How does an antibody hold a helical surface where greasy side chains sit among charged ones? Covering hydrophobic groups is generally favorable, but stripping water from a charge is costly unless a partner takes its place. We meet that problem here with an antibody Fv and an RNA-binding protein from Flavobacteriales, possibly one domain of it.

The target: MKRIRKTERINVMLNDFMNQEKISDGIFNVKINEAWKKSVGKNIYKYTKSVNLKDNILYIEVDNPILKHEILYSKQKIIDMLNEEINEKIIDKIILR

The starting Fv: VH: EVQLVESGGGLMRPGGSLKLSCAASGFSIMFRSMSWVRQTPEKRLEWVAYIKHDGDEKYYADTEKGRFTISRDNAKNTLYLQLSSLKIEDTAMYYCVRNLLLEQGIEYWGQGTSVTVSS VL: DIKMTQSPSSMYASLGERVTFTCKASQDIKNKLSWFQQRPGKSPKTLIYRASRLEDGVPSRFSGSGSGQDYSLTISSLEYEDMGVYFCLQDRTFPLTFGGGTKLELK

Co-folded model of the target and the binder:
């Protein structure tokens, strides 16, 4: 099927562009911030100072110690949820600031 | 030492009302979604109600048909379930549960409180 | 509503046996599947979330697997404290729905 093979070539080109380290982090950082805001809701989002992806590490900064404790003991659950929401396995680790 | 301790169950006649409480300790419910689940005399588990951690989003099972109200008081670290227009079919052990962080699956179960509705 | 069907409804097994329970969803639940254990006279306890993730403190003899509509819980070597009823739950969409349970008894 010629259309399928042409689509595969375009997807490979787009994937190479998106997987450049700097561009990929920027694009997925936007997606992750949107996923975080949607997933956590207003009560948690108001304590969120930043959520940043760099080198497959998600840096989360929140200014509430109770919330920090909840995130600390649920890191893998948050990784799984966010990767599913953005439909990419891009987060390997969370560092909580 | 997470604990969820339910109270307020009892014996009721059809049409009655009852308010269940769930006292949480060892964690703050402030950032946690919470649910009520009941276990029938036939030992089937039925999800009853869910309240999101921010308190604005609530979901109910169709079987209660608008008769039940879930609520929370974060300052008291307490979850509530108001049961109204009770039916014999509402007879069950009622469990307070803590949902997974940021998800609706169930992570931790309370001890349960018994509600019996009979004429 | 998503129907969850567990099988078998009951099972007898001997200590040290490998046992497997199944749970089938009426539609794809994207691994949003949990397993619970209820020992006689006790509240349910969470074993597995997201189909295959062990909850903290759960013995490694428990494992979950499956995808789509078909899921399994396996106990690699049955121990006495494993007697009870096992339930599955889908949390893909509201209403949250449980399977009917599988009762595990010592042979």
């Amino acid at each position: 099927m010629k259309r399928i093979r042409k689509t595969e070539r375009i997807n490979v080109m787009l994937n190479d562009f998106m997987n450049q380290e700097k561009i990929s982090d920027g694009i997925f950082n936007v997606k992750i911030n949107e996923a975080w805001k949607k997933s956590v809701g207003k009560n948690i989002y108001k304590y969120t100072k930043s959520v940043n992806l760099k080198d497959n590490i998600l840096y989360i900064e929140v200014d509430n110690p109770i919330l920090k404790h909840e995130i600390l003991y649920s890191k893998q659950k948050i990784i799984d949820m966010l990767n599913e929401e953005i439909n990419e396995k891009i987060i390997d680790k969370i560092i909580l600031r | 030492e997470v604990q969820l301790v339910e109270s307020g169950g009892g014996l009721m006649r059809p049409g009655g009302s009852l308010k269940l409480s769930c006292a949480a300790s060892g964690f703050s419910i402030m950032f946690r979604s919470m649910s009520w689940v009941r276990q029938t005399p036939e030992k089937r588990l039925e999800w009853v109600a869910y309240i999101k951690h921010d308190g604005d989003e609530k979901y109910y099972a169709d079987t209660e048909k608008g008769r039940f109200t879930i609520s929370r008081d974060n300052a008291k670290n307490t979850l509530y379930l108001q049961l109204s227009s009770l039916k014999i079919e509402d007879t069950a052990m009622y469990y307070c549960v803590r949902n997974l962080l940021l998800e609706q699956g169930i992570e931790y179960w309370g001890q349960g409180t018994s509600v019996t509705v009979s004429s | 509503d998503i129907k969850m069907t567990q099988s078998p409804s009951s099972m007898y097994a001997s200590l040290g046996e490998r046992v497997t329970f199944t749970c089938k969803a009426s539609q794809d639940i994207k691994n949003k599947l949990s397993w619970f254990q209820q020992r006689p006279g006790k509240s349910p306890k969470t074993l597995i979330y997201r189909a295959s993730r062990l909850e903290d403190g759960v013995p490694s003899r428990f494992s979950g697997s499956g995808s789509g509509q078909d899921y399994s819980l396996t106990i690699s070597s049955l121990e006495y404290e494993d007697m009870g009823v096992y339930f599955c739950l889908q949390d893909r969409t509201f209403p949250l729905t449980f399977g009917g349970g599988t009762k595990l008894e010592l042979k």

Every structure and outcome here is a computational prediction, untested at the bench. Numbering runs sequentially along each chain; antibody residues carry VH or VL, and all others belong to the target. Each mutant is built on and compared with the baseline, the best design so far.

## VL 30 and 50

We begin with VL K30A and R50M, and predicted affinity holds steady. In CDR-L2, VL Arg50 hydrogen-bonds to the Asp80 backbone and pairs with Glu84; methionine instead rests against Asp80, Met81 and Glu84, perhaps compensating. VL position 30 only grazes the target either way.

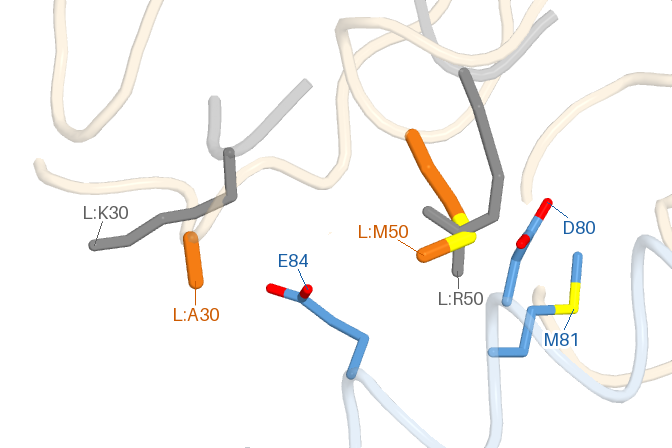
VL R50M and K30A near Asp80, Met81 and Glu84, with old side chains gray, new ones orange and target residues blue. These views use one predicted model apiece and draw its polar contacts as dashes; the discussion ignores those that don't recur across predictions.

## VH 32 and VL 53

With VH R32N and VL R53Y, computed binding goes down. The asparagine hydrogen-bonds to Glu70, and the tyrosine lies against Asp80 and Glu84. The arginines' salt bridges to Glu70 and Asp80 are gone, though we cannot apportion the cost. We keep the starting baseline.

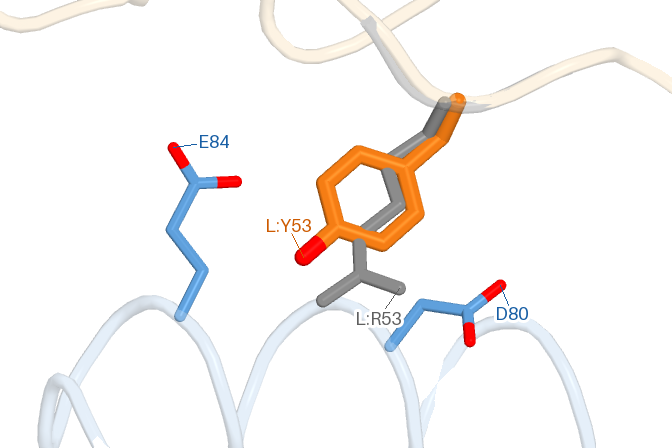
VL R53Y beside Asp80 and Glu84, with the old binder overlaid on the new pose.

## VL 49 and 50

The VL Y49I, R50L mutant ranks worse. VL Tyr49, a framework residue, leans on Lys77, whereas isoleucine finds no lasting contact. Leucine gives up the arginine's bonds to Asp80 and Glu84 and merely brushes Lys77.

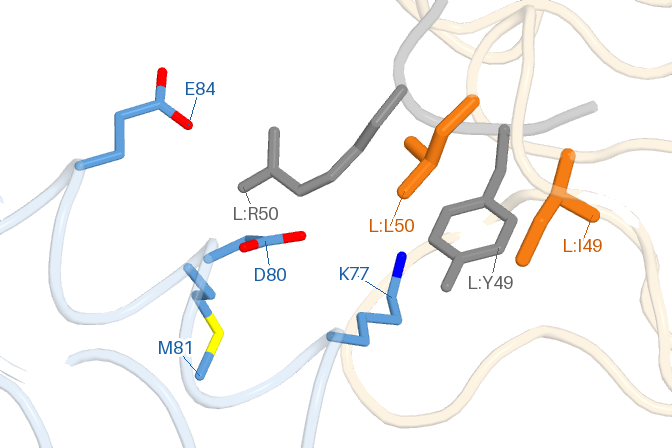
VL R50L and Y49I with Lys77, Asp80, Met81 and Glu84.

## Position 53 in both chains

Predicted affinity rises with VH H53D and VL R53F, giving a new baseline. In CDR-H2, histidine bonded to the Val40 backbone; aspartate bonds to the backbone of Lys42 and Asn43. These begin a helix, where exposed amide groups should welcome a carboxylate. The phenylalanine trades a salt bridge for packing against Asp80 and Glu84, much as tyrosine did. That points toward the aspartate, without isolating it.

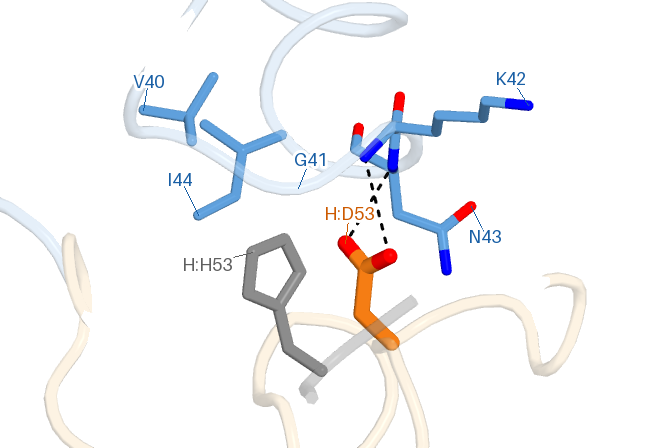
VH H53D beside the stretch from Val40 to Ile44.

## VH 32 and 103

Next come VH R32Y and E103G, which rank better and join the baseline. The CDR-H1 arginine has only a slight hold on Glu70 by now, while tyrosine both packs and hydrogen-bonds there. In CDR-H3, glutamate lay against Met81; glycine forms a backbone-to-backbone hydrogen bond with Ser39. Shedding a charge beside methionine may also help.

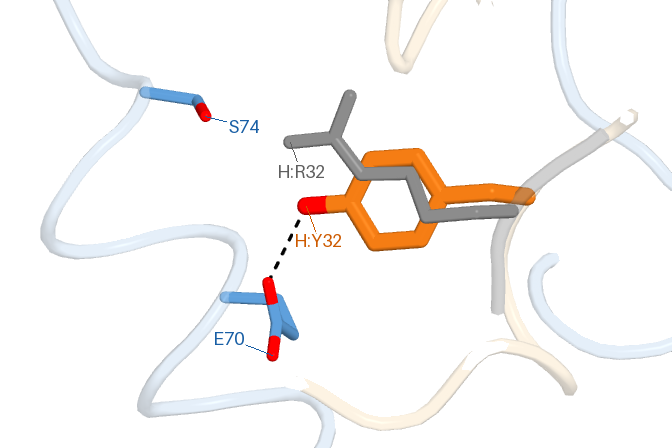
VH R32Y with Glu70 and Ser74.

## VH 100 and 101

Computed binding goes down for VH L100P with L101N. Proline gains contact with Met81, while asparagine keeps Ile44, loses Ile78 and hydrogen-bonds to Ser74. The VH Gly103 bond to Ser39 disappears. A polar group may suit this greasy patch poorly, or proline may distort the loop.

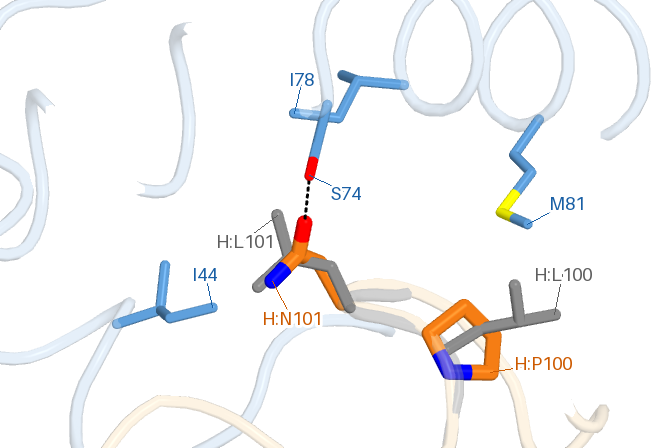
VH L101N and L100P among Ile44, Ser74, Ile78 and Met81.

## VH 32 and VL 55

VH Y32F plus VL E55L leaves predicted affinity about level, so the baseline stands. Phenylalanine still touches Glu70, without the hydrogen bond. Leucine rests on Lys77, whose salt bridges to VL Glu55 and VL Asp56 vanish. These polar links look dispensable.

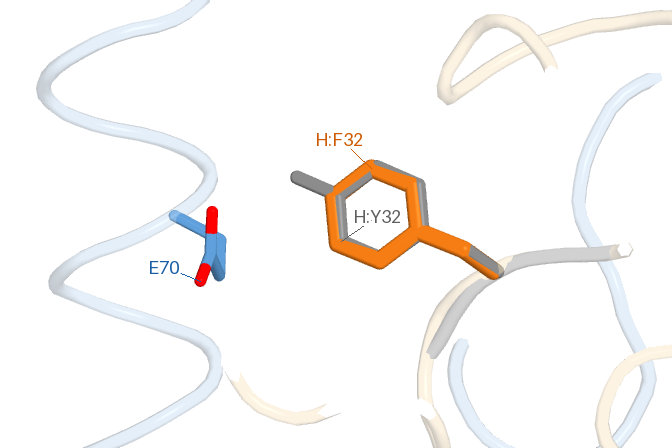
VH Y32F next to Glu70.

## VH 98 and 107

For VH R98G with E107P, predicted affinity falls sharply. VH Arg98 scarcely met Glu70, but VH Glu107 formed a salt bridge with Lys77 that proline cannot. VH Leu102 also leaves Ser39 and Val40, suggesting that changing both flanks of CDR-H3 disturbs its shape.

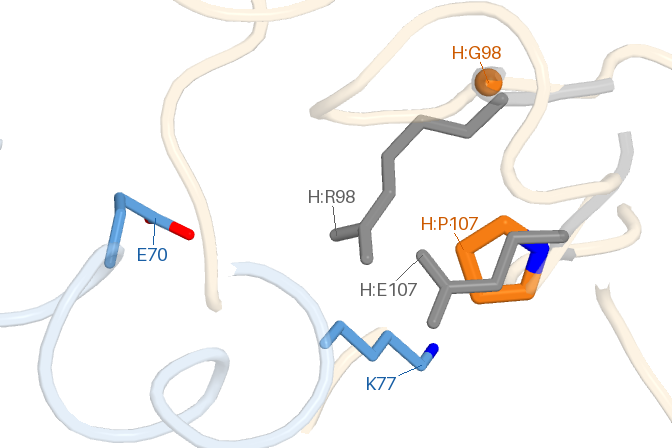
VH E107P and R98G with Glu70 and Lys77.

## VL 50 and 56

The mutant carrying VL R50Y and D56L ranks about the same. Tyrosine preserves the arginine's packing on Met81 and Glu84, exchanging the Glu84 salt bridge for a hydrogen bond to Glu85. Leucine abandons the aspartate's link to Lys77, apparently at little cost.

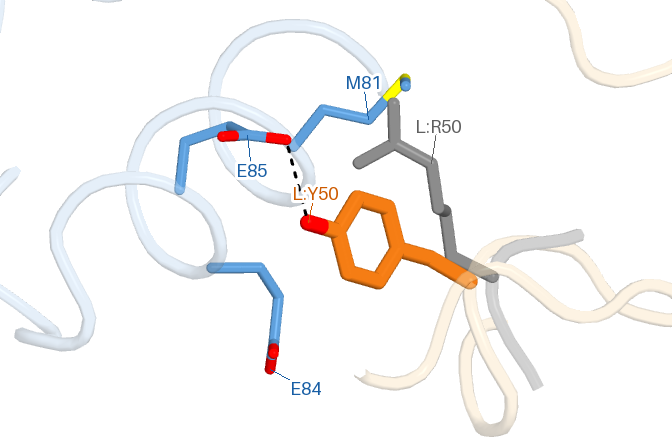
VL R50Y against Met81, Glu84 and Glu85.

## VH 54 and VL 50

Pair VH D54Q with VL R50Y, and computed binding hardly moves. The tyrosine repeats its contacts, while glutamine touches Asn43 where aspartate touched Lys42. VH Asp53 loses its bonds to the helix backbone but gains another to Asn43, so that arrangement seems to have some latitude.

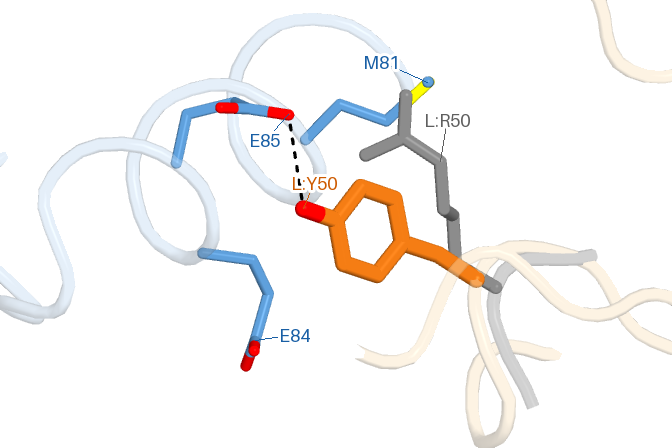
VL R50Y with Met81, Glu84 and Glu85.

## VH 32 and VL 50

VH Y32P and VL R50I leave the ranking essentially unchanged. Proline lets go of Glu70, but VH Arg98 now pairs with it, possibly covering the loss. Isoleucine packs along Asp80, Met81 and Glu84 without the arginine's salt bridge.

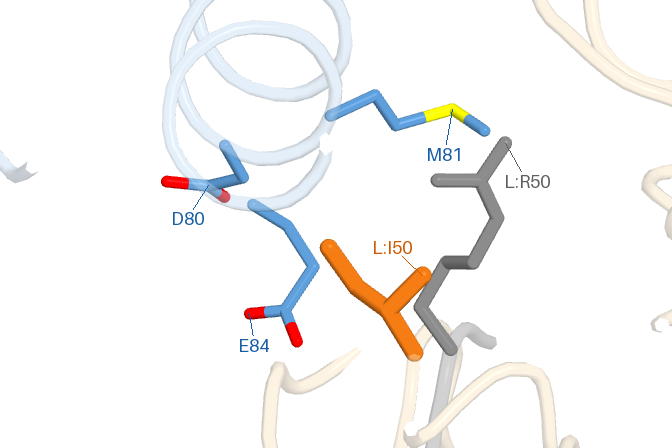
VL R50I alongside Asp80, Met81 and Glu84.

## VH 53 and VL 49

With VH D53E and VL Y49Q, the design ranks far worse. The longer acid shifts its backbone bonds from Lys42 and Asn43 to Gly41 and Lys42. Glutamine loses both the tyrosine's packing on Lys77 and its hydrogen bond to Asp80. The VH Gly103 bond to Ser39 goes too, and either mutation could be responsible.

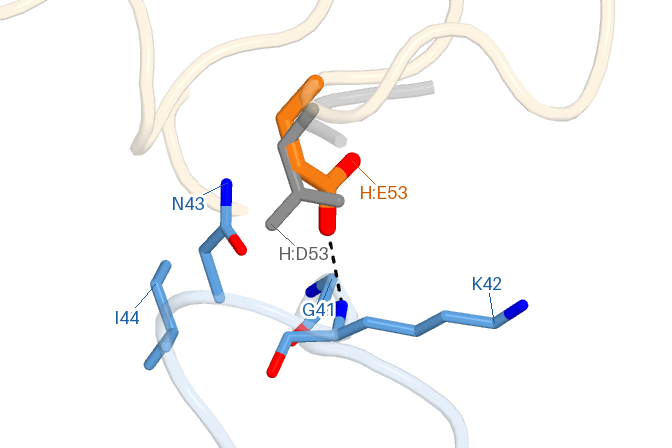
VH D53E near Gly41, Lys42, Asn43 and Ile44.

## VH 101 and VL 49

Predicted affinity falls steeply for VH L101W with VL Y49N. Tryptophan extends the leucine's contacts to Trp36, Val40, Leu67 and Ile71, but asparagine drops Lys77 and Asp80, and the Ser39 bond breaks. The extra hydrophobic contact does not rescue this pair.

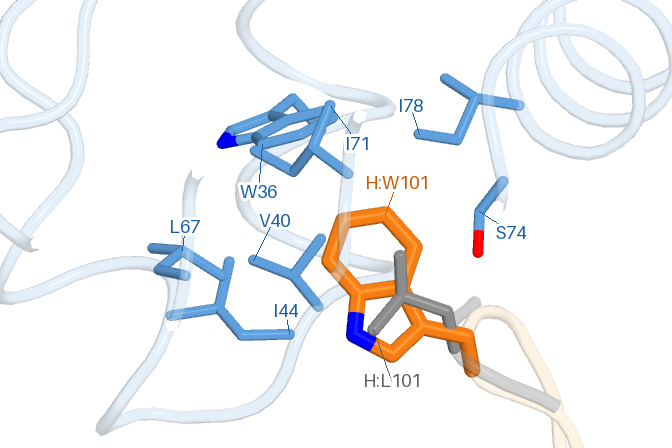
VH L101W amid Trp36, Val40, Ile44, Leu67, Ile71 and Ile78.

## VH 56 and 98

VH D56Y with R98T ranks worse. Tyrosine forfeits the aspartate's salt bridge to Lys42 and gains nothing lasting. Threonine removes only a faint Glu70 contact, yet CDR-H3 loses touches on Ile78 and Ser39, so VH Arg98 may support the loop.

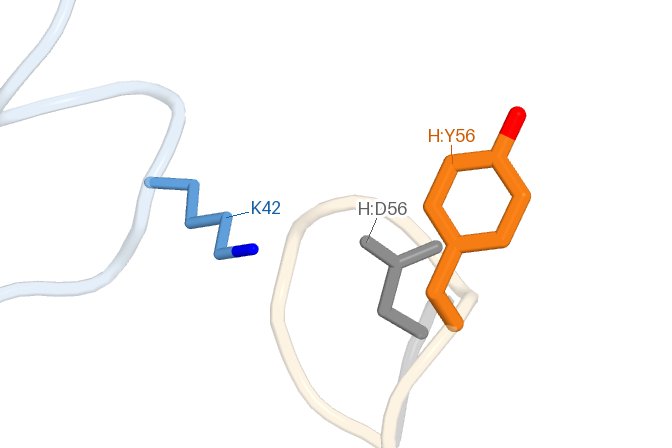
VH D56Y near Lys42.

## VH 32 and 102

Combining VH Y32L and L102W sends computed binding down. The new leucine loses Glu70. Tryptophan meets the same Ser39, Val40, Met81 and Leu82 as VH Leu102 did, while the neighboring VH Gly103 bond is lost. Since proline was tolerated at VH 32, crowding by tryptophan is a plausible cause.

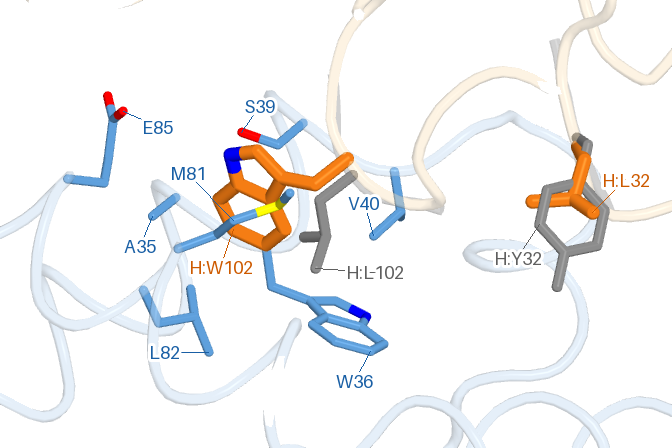
VH L102W and Y32L, with target residues including Ser39, Val40, Met81 and Leu82.

## VH 27 and VL 49

Under VH F27Y and VL Y49N, predicted affinity falls. Either ring at VH 27 only skims Glu70. Asparagine again loses Lys77 and Asp80, and CDR-H3 loosens at Ser39, Lys77 and Ile78, making VL 49 the likelier cause.

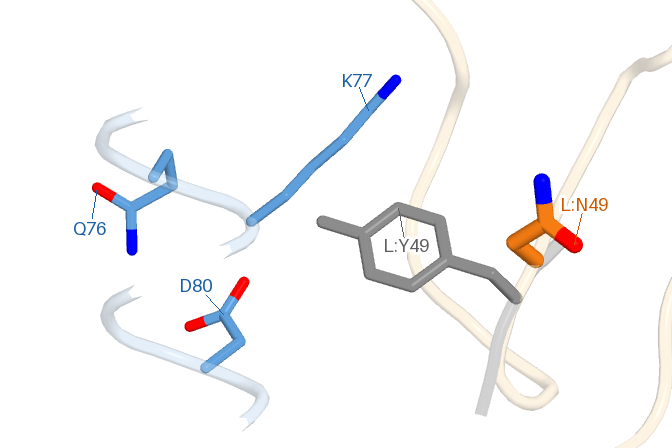
VL Y49N with Gln76, Lys77 and Asp80.

## VH 28 and 105

The VH S28A, G105T mutant ranks better and becomes the baseline. Serine barely reached Ile66 and Glu70; alanine bonds to Glu70 through its backbone. Threonine brushes Met81, where glycine had no steady contact. Nearby, VH Leu100 gains Lys77 and VH Leu101 trades Ile78 for Glu70, so the benefit may be partly indirect.

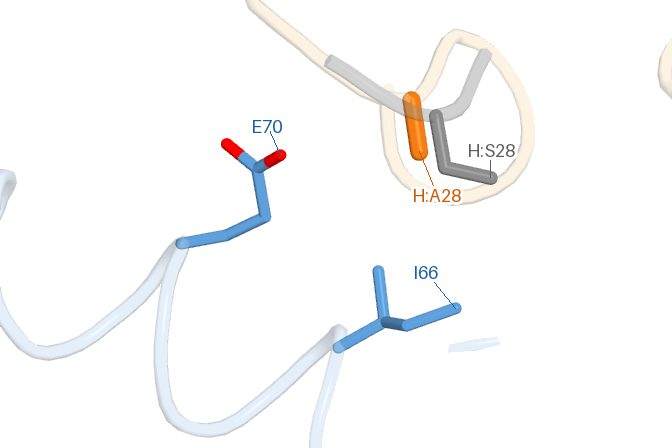
VH S28A beside Ile66 and Glu70.

## What this target wants

The best design carries VH S28A, R32Y, H53D, E103G and G105T with VL R53F. It ranks far better than the start, and its interface is predicted with confidence.

Its sequence: VH: EVQLVESGGGLMRPGGSLKLSCAASGFAIMFYSMSWVRQTPEKRLEWVAYIKDDGDEKYYADTEKGRFTISRDNAKNTLYLQLSSLKIEDTAMYYCVRNLLLGQTIEYWGQGTSVTVSS VL: DIKMTQSPSSMYASLGERVTFTCKASQDIKNKLSWFQQRPGKSPKTLIYRASFLEDGVPSRFSGSGSGQDYSLTISSLEYEDMGVYFCLQDRTFPLTFGGGTKLELK

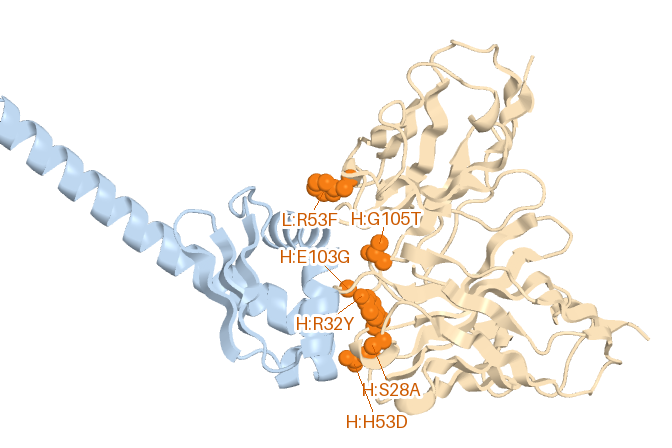
The final complex, with the target pale blue, the binder pale orange and side chains that differ from the start as orange spheres.

The predictions favor a hydrophobic center: VH Phe31 against Ile44, Tyr47, Ile66 and Leu67, and leucines at VH 100 to 102 covering Val40, Ile44, Ile71, Ile78, Met81 and Leu82. Around it, they favor a short acid at VH 53 for the helix start, glycine at VH 103 bonding to Ser39, and acids at VH 56 and 107 facing Lys42 and Lys77. VL 49 appears to need its tyrosine to span Lys77 and Asp80, since every mutant replacing it ranks worse.

VL 50 accepts several side chains, and VH 32 tolerates tyrosine, phenylalanine or proline. Mutations always came in pairs, so individual preferences remain inferences. With that caution, the predictions argue against replacing VL Tyr49, altering VH Arg98 or Glu107 on the flanks of CDR-H3, or swapping that loop's leucines for polar, rigid or much bulkier residues.